Engineer: The target is the HTH-type transcriptional regulator DdrOC from Bacteroidales: MSKELANRVKEICSEKGLQMKDLAAIMNVKPESLSRTLNGNPQLSSLENIAKALNIGIADLFADKVENNIIFSSTTPNSLTSIIVYKDKTYIANTLNELLSHVRMICDE

The starting design is a 68-residue minibinder: SNVVEEVDGLPVSLEMEMEEGKALARLTVEGEEYILFMRSKKPMSDFEMRMIVLIVVEMILERYRRRQ

Backbone model:
Amino acid sequence: MSKELANRVKEICSEKGLQMKDLAAIMNVKPESLSRTLNGNPQLSSLENIAKALNIGIADLFADKVENNIIFSSTTPNSLTSIIVYKDKTYIANTLNELLSHVRMICDE
Amino acid sequence: SNVVEEVDGLPVSLEMEMEEGKALARLTVEGEEYILFMRSKKPMSDFEMRMIVLIVVEMILERYRRRQ
């Protein structure tokens, strides 16, 4: 679990010409703290801060190597189906992009 | 089974259950409830499912942060 996040962050840093210590410096944290976050069970705010520091969307933290060019959008894997229930309304999605569109619509009301 | 109790001072309750390609999450924030159910047709790790849930939760929580 935690190895997957740490490995993904290392991949992104490598693509941007950064080392992990560089990422820690951008985030204004000690490398040990960043390591603990990546190898532990990070809070949502920690994931958001990592994504901001790398100038990526939080969803990019979960793309695997086989799908490096796939963005969590209309072209992402259609292997995921989902249902959101909010205020007795049901929203059905057959792709990750459709799910995220439903969430944006709910949040913009 | 994971619970996130606090995000940036917001009192939130997140209950998650993960099982073999399925995820169920209930988020409660400011008295409002969101239920998310997901099912993957191809193998997807619990980590990937959990992170998608957390992305959705983060998008929802941002709505409430803007109210402050």
């Amino acid at each position: 679990m935690s190895k997957e996040l740490a490995n993904r962050v290392k991949e992104i840093c490598s693509e941007k010409g950064l080392q992990m210590k560089d990422l820690a410096a951008i985030m204004n944290v000690k490398p040990e703290s960043l390591s603990r976050t990546l190898n532990g069970n990070p809070q949502l705010s920690s994931l958001e801060n990592i994504a901001k520091a790398l100038n990526i969307g939080i969803a990019d933290l979960f793309a695997d190597k086989v799908e490096n060019n796939i963005i969590f959008s209309s072209t992402t894997p259609n292997s995921l189906t989902s249902i959101i229930v909010y205020k007795d309304k049901t929203y059905i999605a057959n792709t990750l992009n459709e799910l995220l569109s439903h969430v944006r619509m709910i949040c913009d009301e | 089974s994971n619970v996130v109790e606090e995000v940036d001072g917001l009192p939130v309750s997140l209950e998650m259950e993960m099982e073999e390609g399925k995820a169920l999450a209930r988020l409660t924030v400011e008295g409002e409830e969101y239920i998310l159910f997901m099912r993957s047709k191809k193998p997807m790790s619990d980590f990937e499912m959990r992170m998608i849930v957390l992305i959705v939760v983060e998008m929802i929580l941002e709505r409430y942060r803007r109210r402050q």

Where does it sit?

Analyst: Binder strand 4 pairs with the target strand running from T81 to V85, while binder helix 1 lies against a largely hydrophobic surface that includes target L44, L47, F62, L99 and V103. Every structure and every effect on binding here is computed, not measured.

Engineer: Each step builds on the best design so far, the parent sequence. Briefly, how does I55Q+E58Q change binding?

Analyst: It is predicted to leave binding as is, so the parent stays. In helix 1, I55 rests against target A59, F62 and F72, whereas Q55 only grazes L100. Q58 removes a negative charge near target E48 but finds no steady partner. Binder M59 gains target L100, and the gains and losses may cancel.

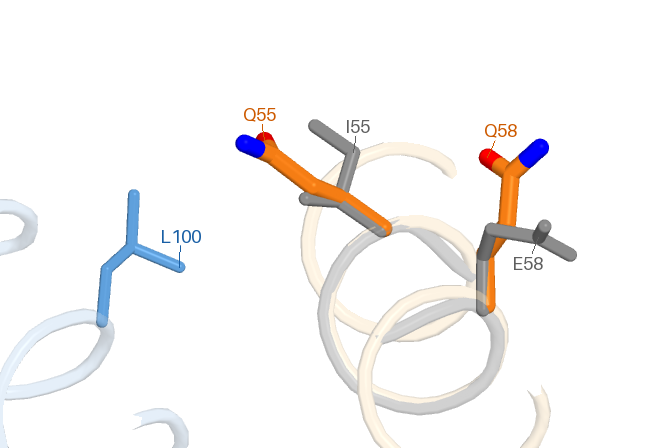
I55Q+E58Q near target L100, with old side chains gray, new ones orange and target residues blue. Each close-up shows one of several predicted models, with close polar atoms joined by dashes; the text counts only contacts that most of the models share.

Engineer: What does I55Q alone do to the strength of the complex?

Analyst: Nothing notable in the prediction, and it isn't kept. The pose shifts, leaving Q55 brushing target N69 and L100. Binder M51 and M59 lose target F62 and R104 respectively, while binder E58 moves away from target E48. The isoleucine's hydrophobic contacts appear dispensable.

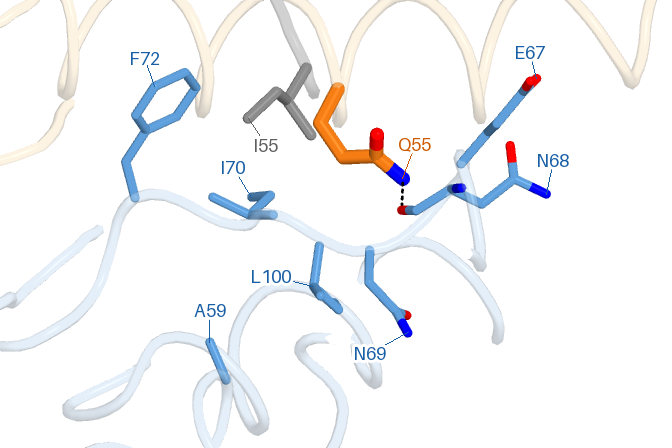
I55Q with target A59, N69, F72 and L100.

Engineer: Would R39A+E58Q bind better or worse than the parent sequence?

Analyst: Neither; it is modelled as about the same, so the parent stands. On strand 4, alanine loses one hydrogen bond to target T81 but keeps the backbone pairing, which needs no long side chain. Q58 trades the like-charge encounter with target E48 for contact with target I58, without a net benefit for the pair.

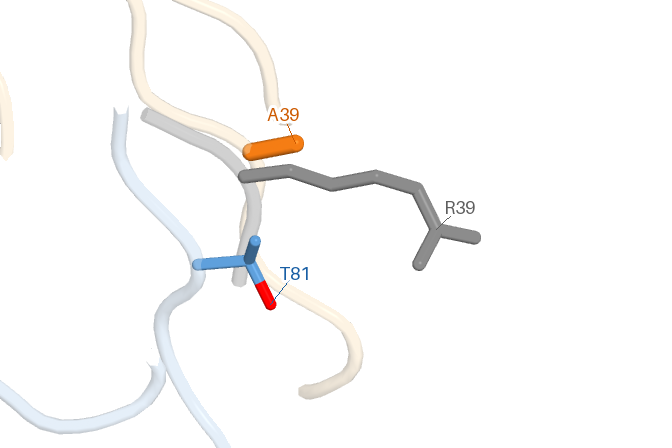
R39A beside target T81.

Engineer: Is the M38L variant a stronger binder?

Analyst: No, it is predicted to be equivalent and is set aside. M38, on strand 4, lies against target L80 and S82. The shorter leucine holds only S82 but is still hydrophobic, which may be enough.

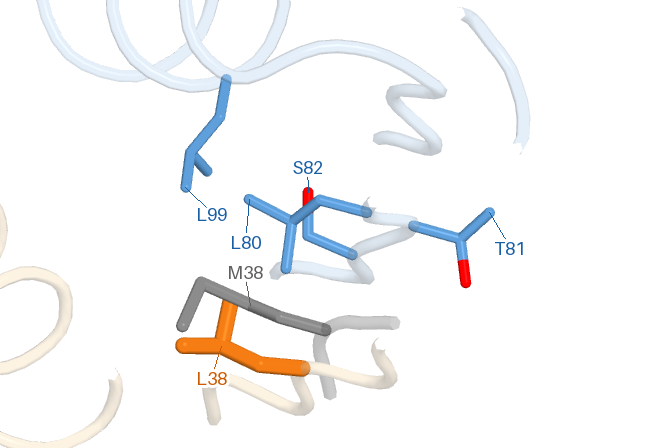
M38L with target L80, T81, S82 and L99.

Engineer: Is binding worse or better with K42E?

Analyst: Neither; computed binding is unchanged, and so is the parent. This loop position leans on target S79 with either side chain, suggesting that its charge matters little. Binder I55 loses target F72 at no evident cost.

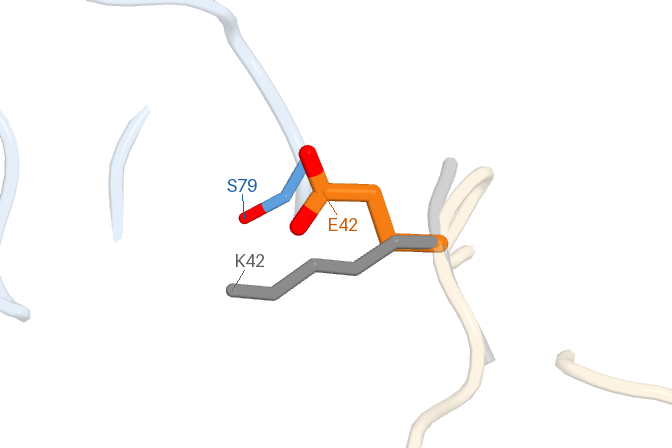
K42E beside target S79.

Engineer: How does R63F change binding?

Analyst: It erodes predicted binding and is dropped. R63, late in helix 1, touches target C107 and hydrogen-bonds to target Y86 and the E109 backbone. Phenylalanine keeps only the C107 contact. A rigid, uncharged ring may suit this spot by the target's acidic C-terminus less than a flexible, positive side chain.

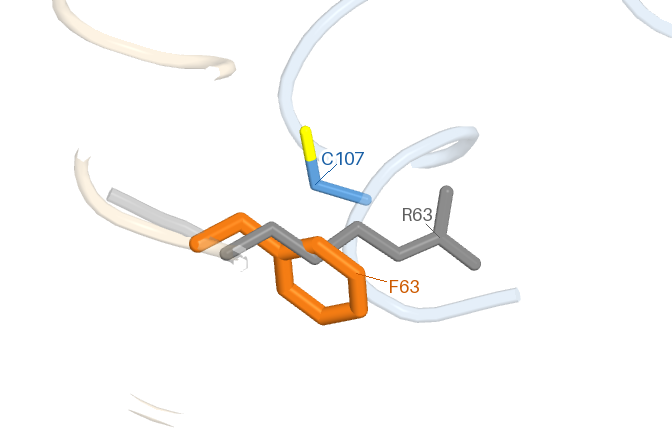
R63F beside target C107.

Engineer: What does V56R do to the complex?

Analyst: It greatly weakens it in the prediction, so valine stays. V56 in helix 1 nestles against target L99 and V103, and with arginine the binder can't be placed reliably. The likely cause is a long, charged side chain forced into a snug hydrophobic space.

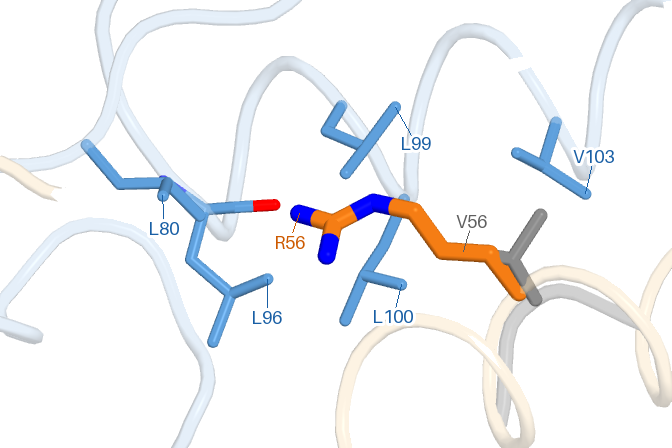
V56R laid onto the parent's pose, with target L80, L96, L99, L100 and V103.

Engineer: Would M38R+R50E bind better or worse than the parent sequence?

Analyst: Far worse, as modelled, and both swaps are discarded. In the parent, M38 meets target L80 and S82, and R50 in helix 1 skims target M1, N41 and P42. The variant has no trustworthy pose. Either new charge could sit badly by nonpolar surface, and this step can't separate them.

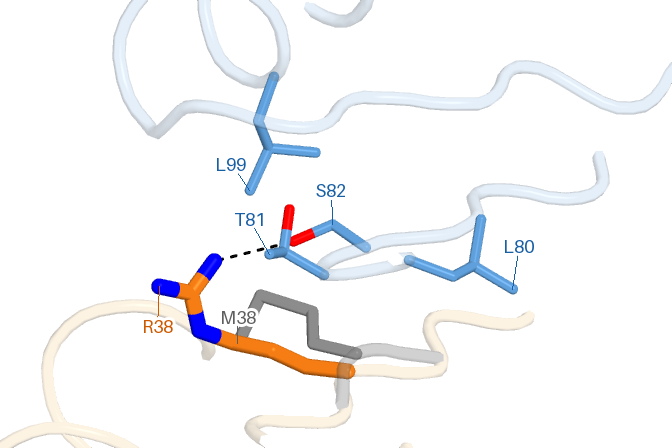
M38R with target L80, T81, S82 and L99.

Engineer: Is I60L+R63Y a stronger binder?

Analyst: No, it is expected to be weaker, and the parent remains. Binder I60 lightly touches target V103 and C107, a helical turn from R63. The variant's placement is too uncertain to read contacts from. Another aromatic ring at 63 fits the R63F result, though I60L may contribute.

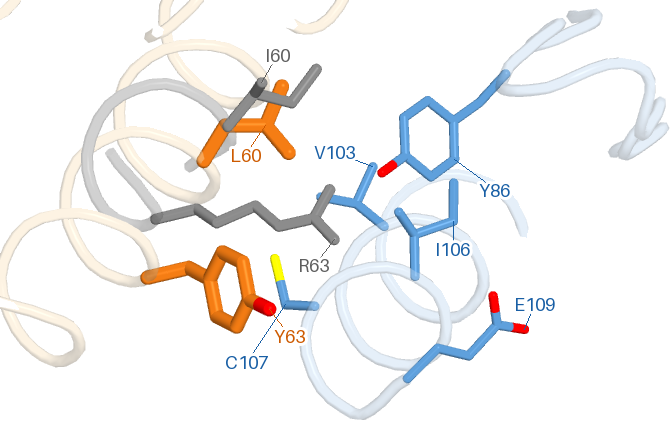
I60L+R63Y with target Y86, V103, C107 and E109.

Engineer: Is binding worse or better with I55Q+R63K?

Analyst: Neither; the prediction is level, so the swaps aren't kept. Q55 contacts target L100 in place of A59, F62 and F72. K63 keeps target C107 and loses arginine's hydrogen bonds, just as phenylalanine does. That suggests positive charge or flexibility matters more there than those bonds.

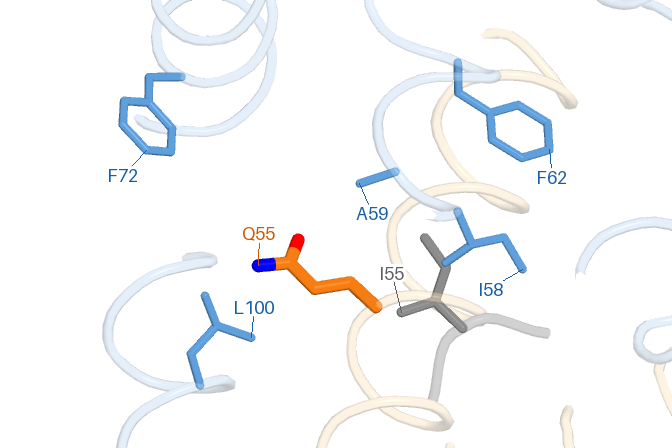
I55Q with target A59, F62, F72 and L100.

Engineer: How does L54M change binding?

Analyst: It boosts predicted binding and becomes the parent sequence. In helix 1, L54 lies on target L44 and L47, whereas M54 reaches target I58 and F62. Binder L14 also gains target L44, and binder R50 gains target F62. The longer, unbranched methionine probably lets the helix settle better into this hydrophobic patch.

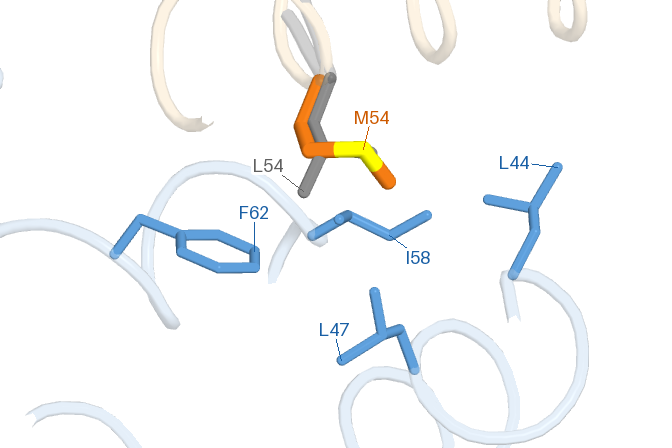
L54M with target L44, L47, I58 and F62.

Engineer: What does M38L+R50M do to the strength of the complex?

Analyst: It strengthens it greatly in the model, and both swaps carry forward. M50 covers target M1 and F62 as arginine does in the parent, but without a charge against those nonpolar groups. L38 only brushes target T81, S82 and L99. Binder F47, M54 and E58 gain target L5, A59 and G57 respectively. M38L alone is neutral on the starting design, which hints at R50M, but neither swap is isolated on this parent.

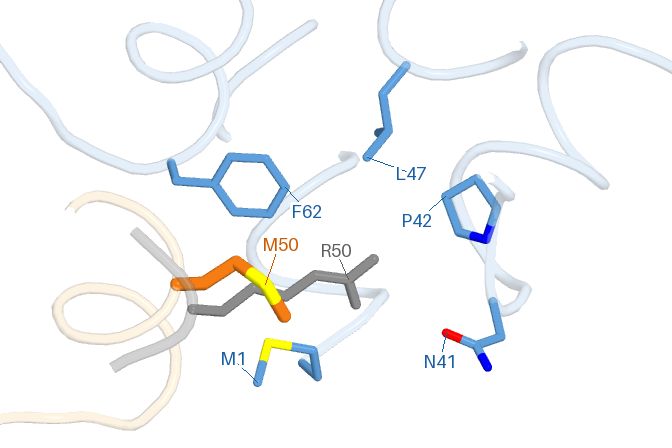
R50M with target M1, N41, P42, L47 and F62.

Engineer: Would E32D+K42Y bind better or worse than that parent?

Analyst: About the same, by prediction, so it isn't adopted. E32 on strand 4 hydrogen-bonds to target Y86 and forms a salt bridge with K87, while the shorter aspartate hardly reaches either. Y42 turns a glancing touch on target S79 into contact with N69, F72 and S79. One swap may offset the other.

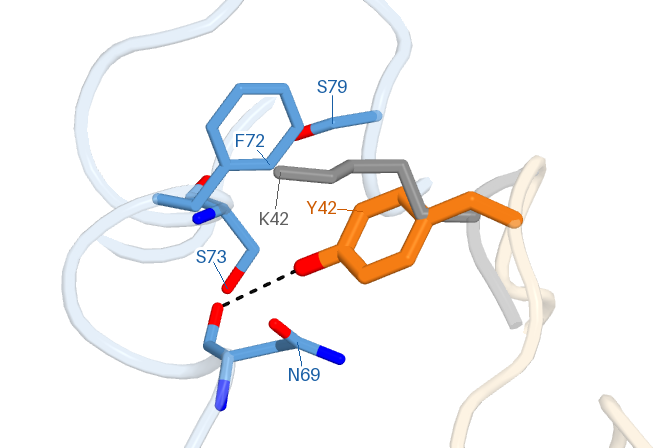
K42Y with target N69, F72, S73 and S79.

Engineer: Is L38K+K42A a stronger binder than the parent sequence?

Analyst: No, it is computed to be far weaker, with no dependable pose, and is rejected. The parent's light contacts, L38 with target T81, S82 and L99 and K42 with target S79, don't explain so large a loss. Still, position 42 tolerates other swaps, and both variants with a positive charge at 38 fare very badly, so burying that charge is the suspected cause.

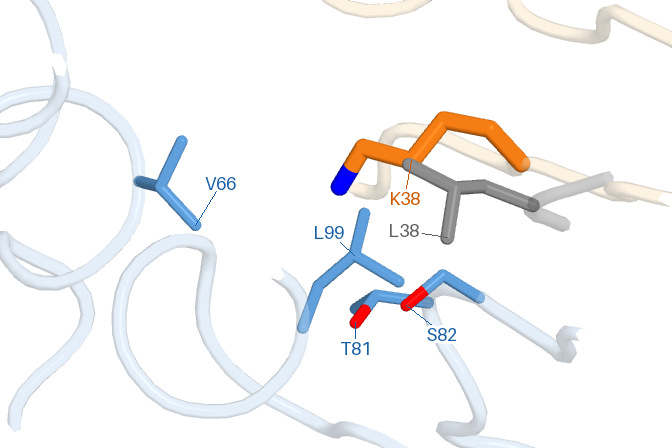
L38K with target V66, T81, S82 and L99.

Engineer: On the current parent, is binding worse or better with I55Q+E58Q?

Analyst: Better, as predicted, and both swaps join the parent sequence. Q55 keeps target A59 and lets go of F72. E58 already touches target G57 and hydrogen-bonds to the target I58 backbone; Q58 does both and adds a bond to the target A59 backbone. The same pair is neutral on the starting design, so the intervening swaps may have positioned the helix where a neutral amide pays off.

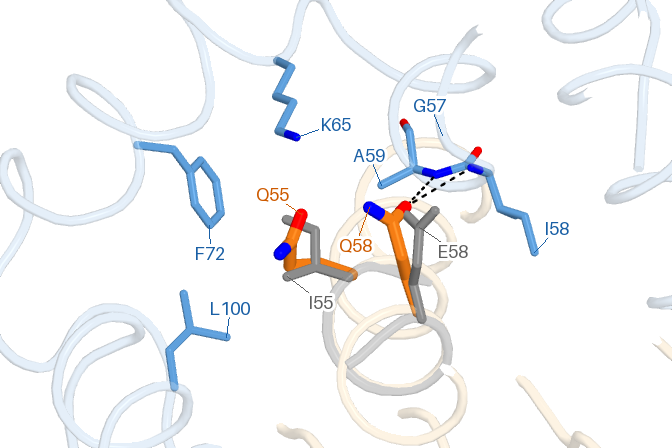
I55Q+E58Q with target G57, I58, A59 and F72.

Engineer: How does V7F change binding?

Analyst: It sharply erodes modelled binding, so valine stays. V7 on strand 1 fits against target L44, S45 and E48, while phenylalanine retains only E48. The ring is probably too bulky for that shallow site.

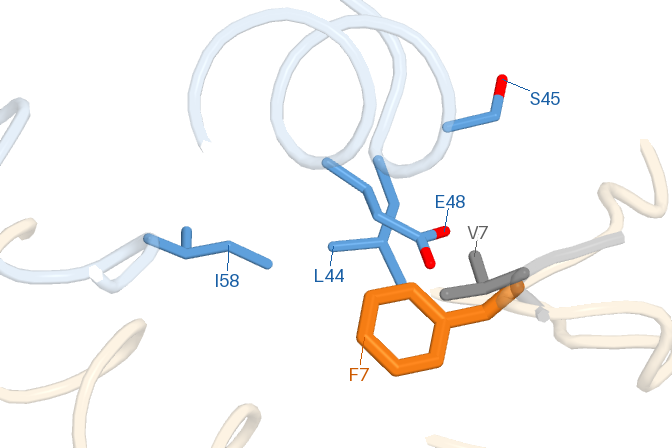
V7F with target L44, S45, E48 and I58.

Engineer: Which design comes out best overall?

Analyst: The one carrying M38L+R50M+L54M+I55Q+E58Q, with a confidently modelled interface and far better predicted binding than the start: SNVVEEVDGLPVSLEMEMEEGKALARLTVEGEEYILFLRSKKPMSDFEMMMIVMQVVQMILERYRRRQ

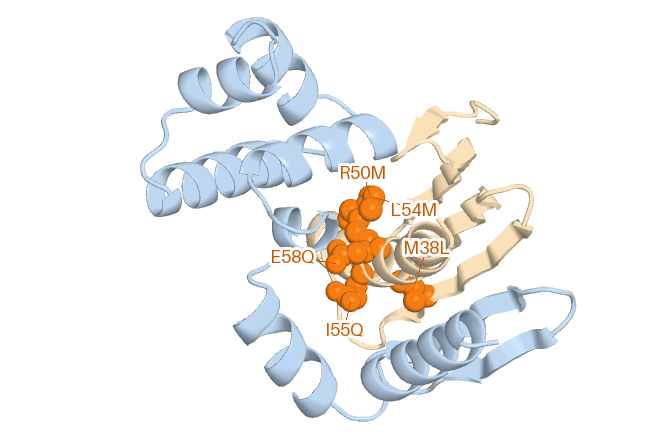
The final complex, with the target pale blue, the binder pale orange and side chains that differ from the start as orange spheres.

Engineer: So what does this target want from a binder?

Analyst: The predictions favor a strand and adjoining loop that pair, backbone to backbone, with target S79, T81, I83 and V85, next to a helix with a hydrophobic face. On that face, binder F47, M50, M51 and M54 gather around target F62, with flexible methionines suiting 50 and 54, and a compact, nonpolar V56 meets target L99 and V103. With those in place, the glutamine pair at 55 and 58 is favored, with Q58 bonding to the target backbone.

At the edges, they favor a small side chain like valine at binder 7 and arginine or lysine at 63, while 39 and 42 appear tolerant. Binder E32 and R65 form salt bridges with target K87 and E48. The predictions argue against arginine at 56, aromatic rings at 7 and 63 and, on the evidence of paired swaps only, positive charge at 38.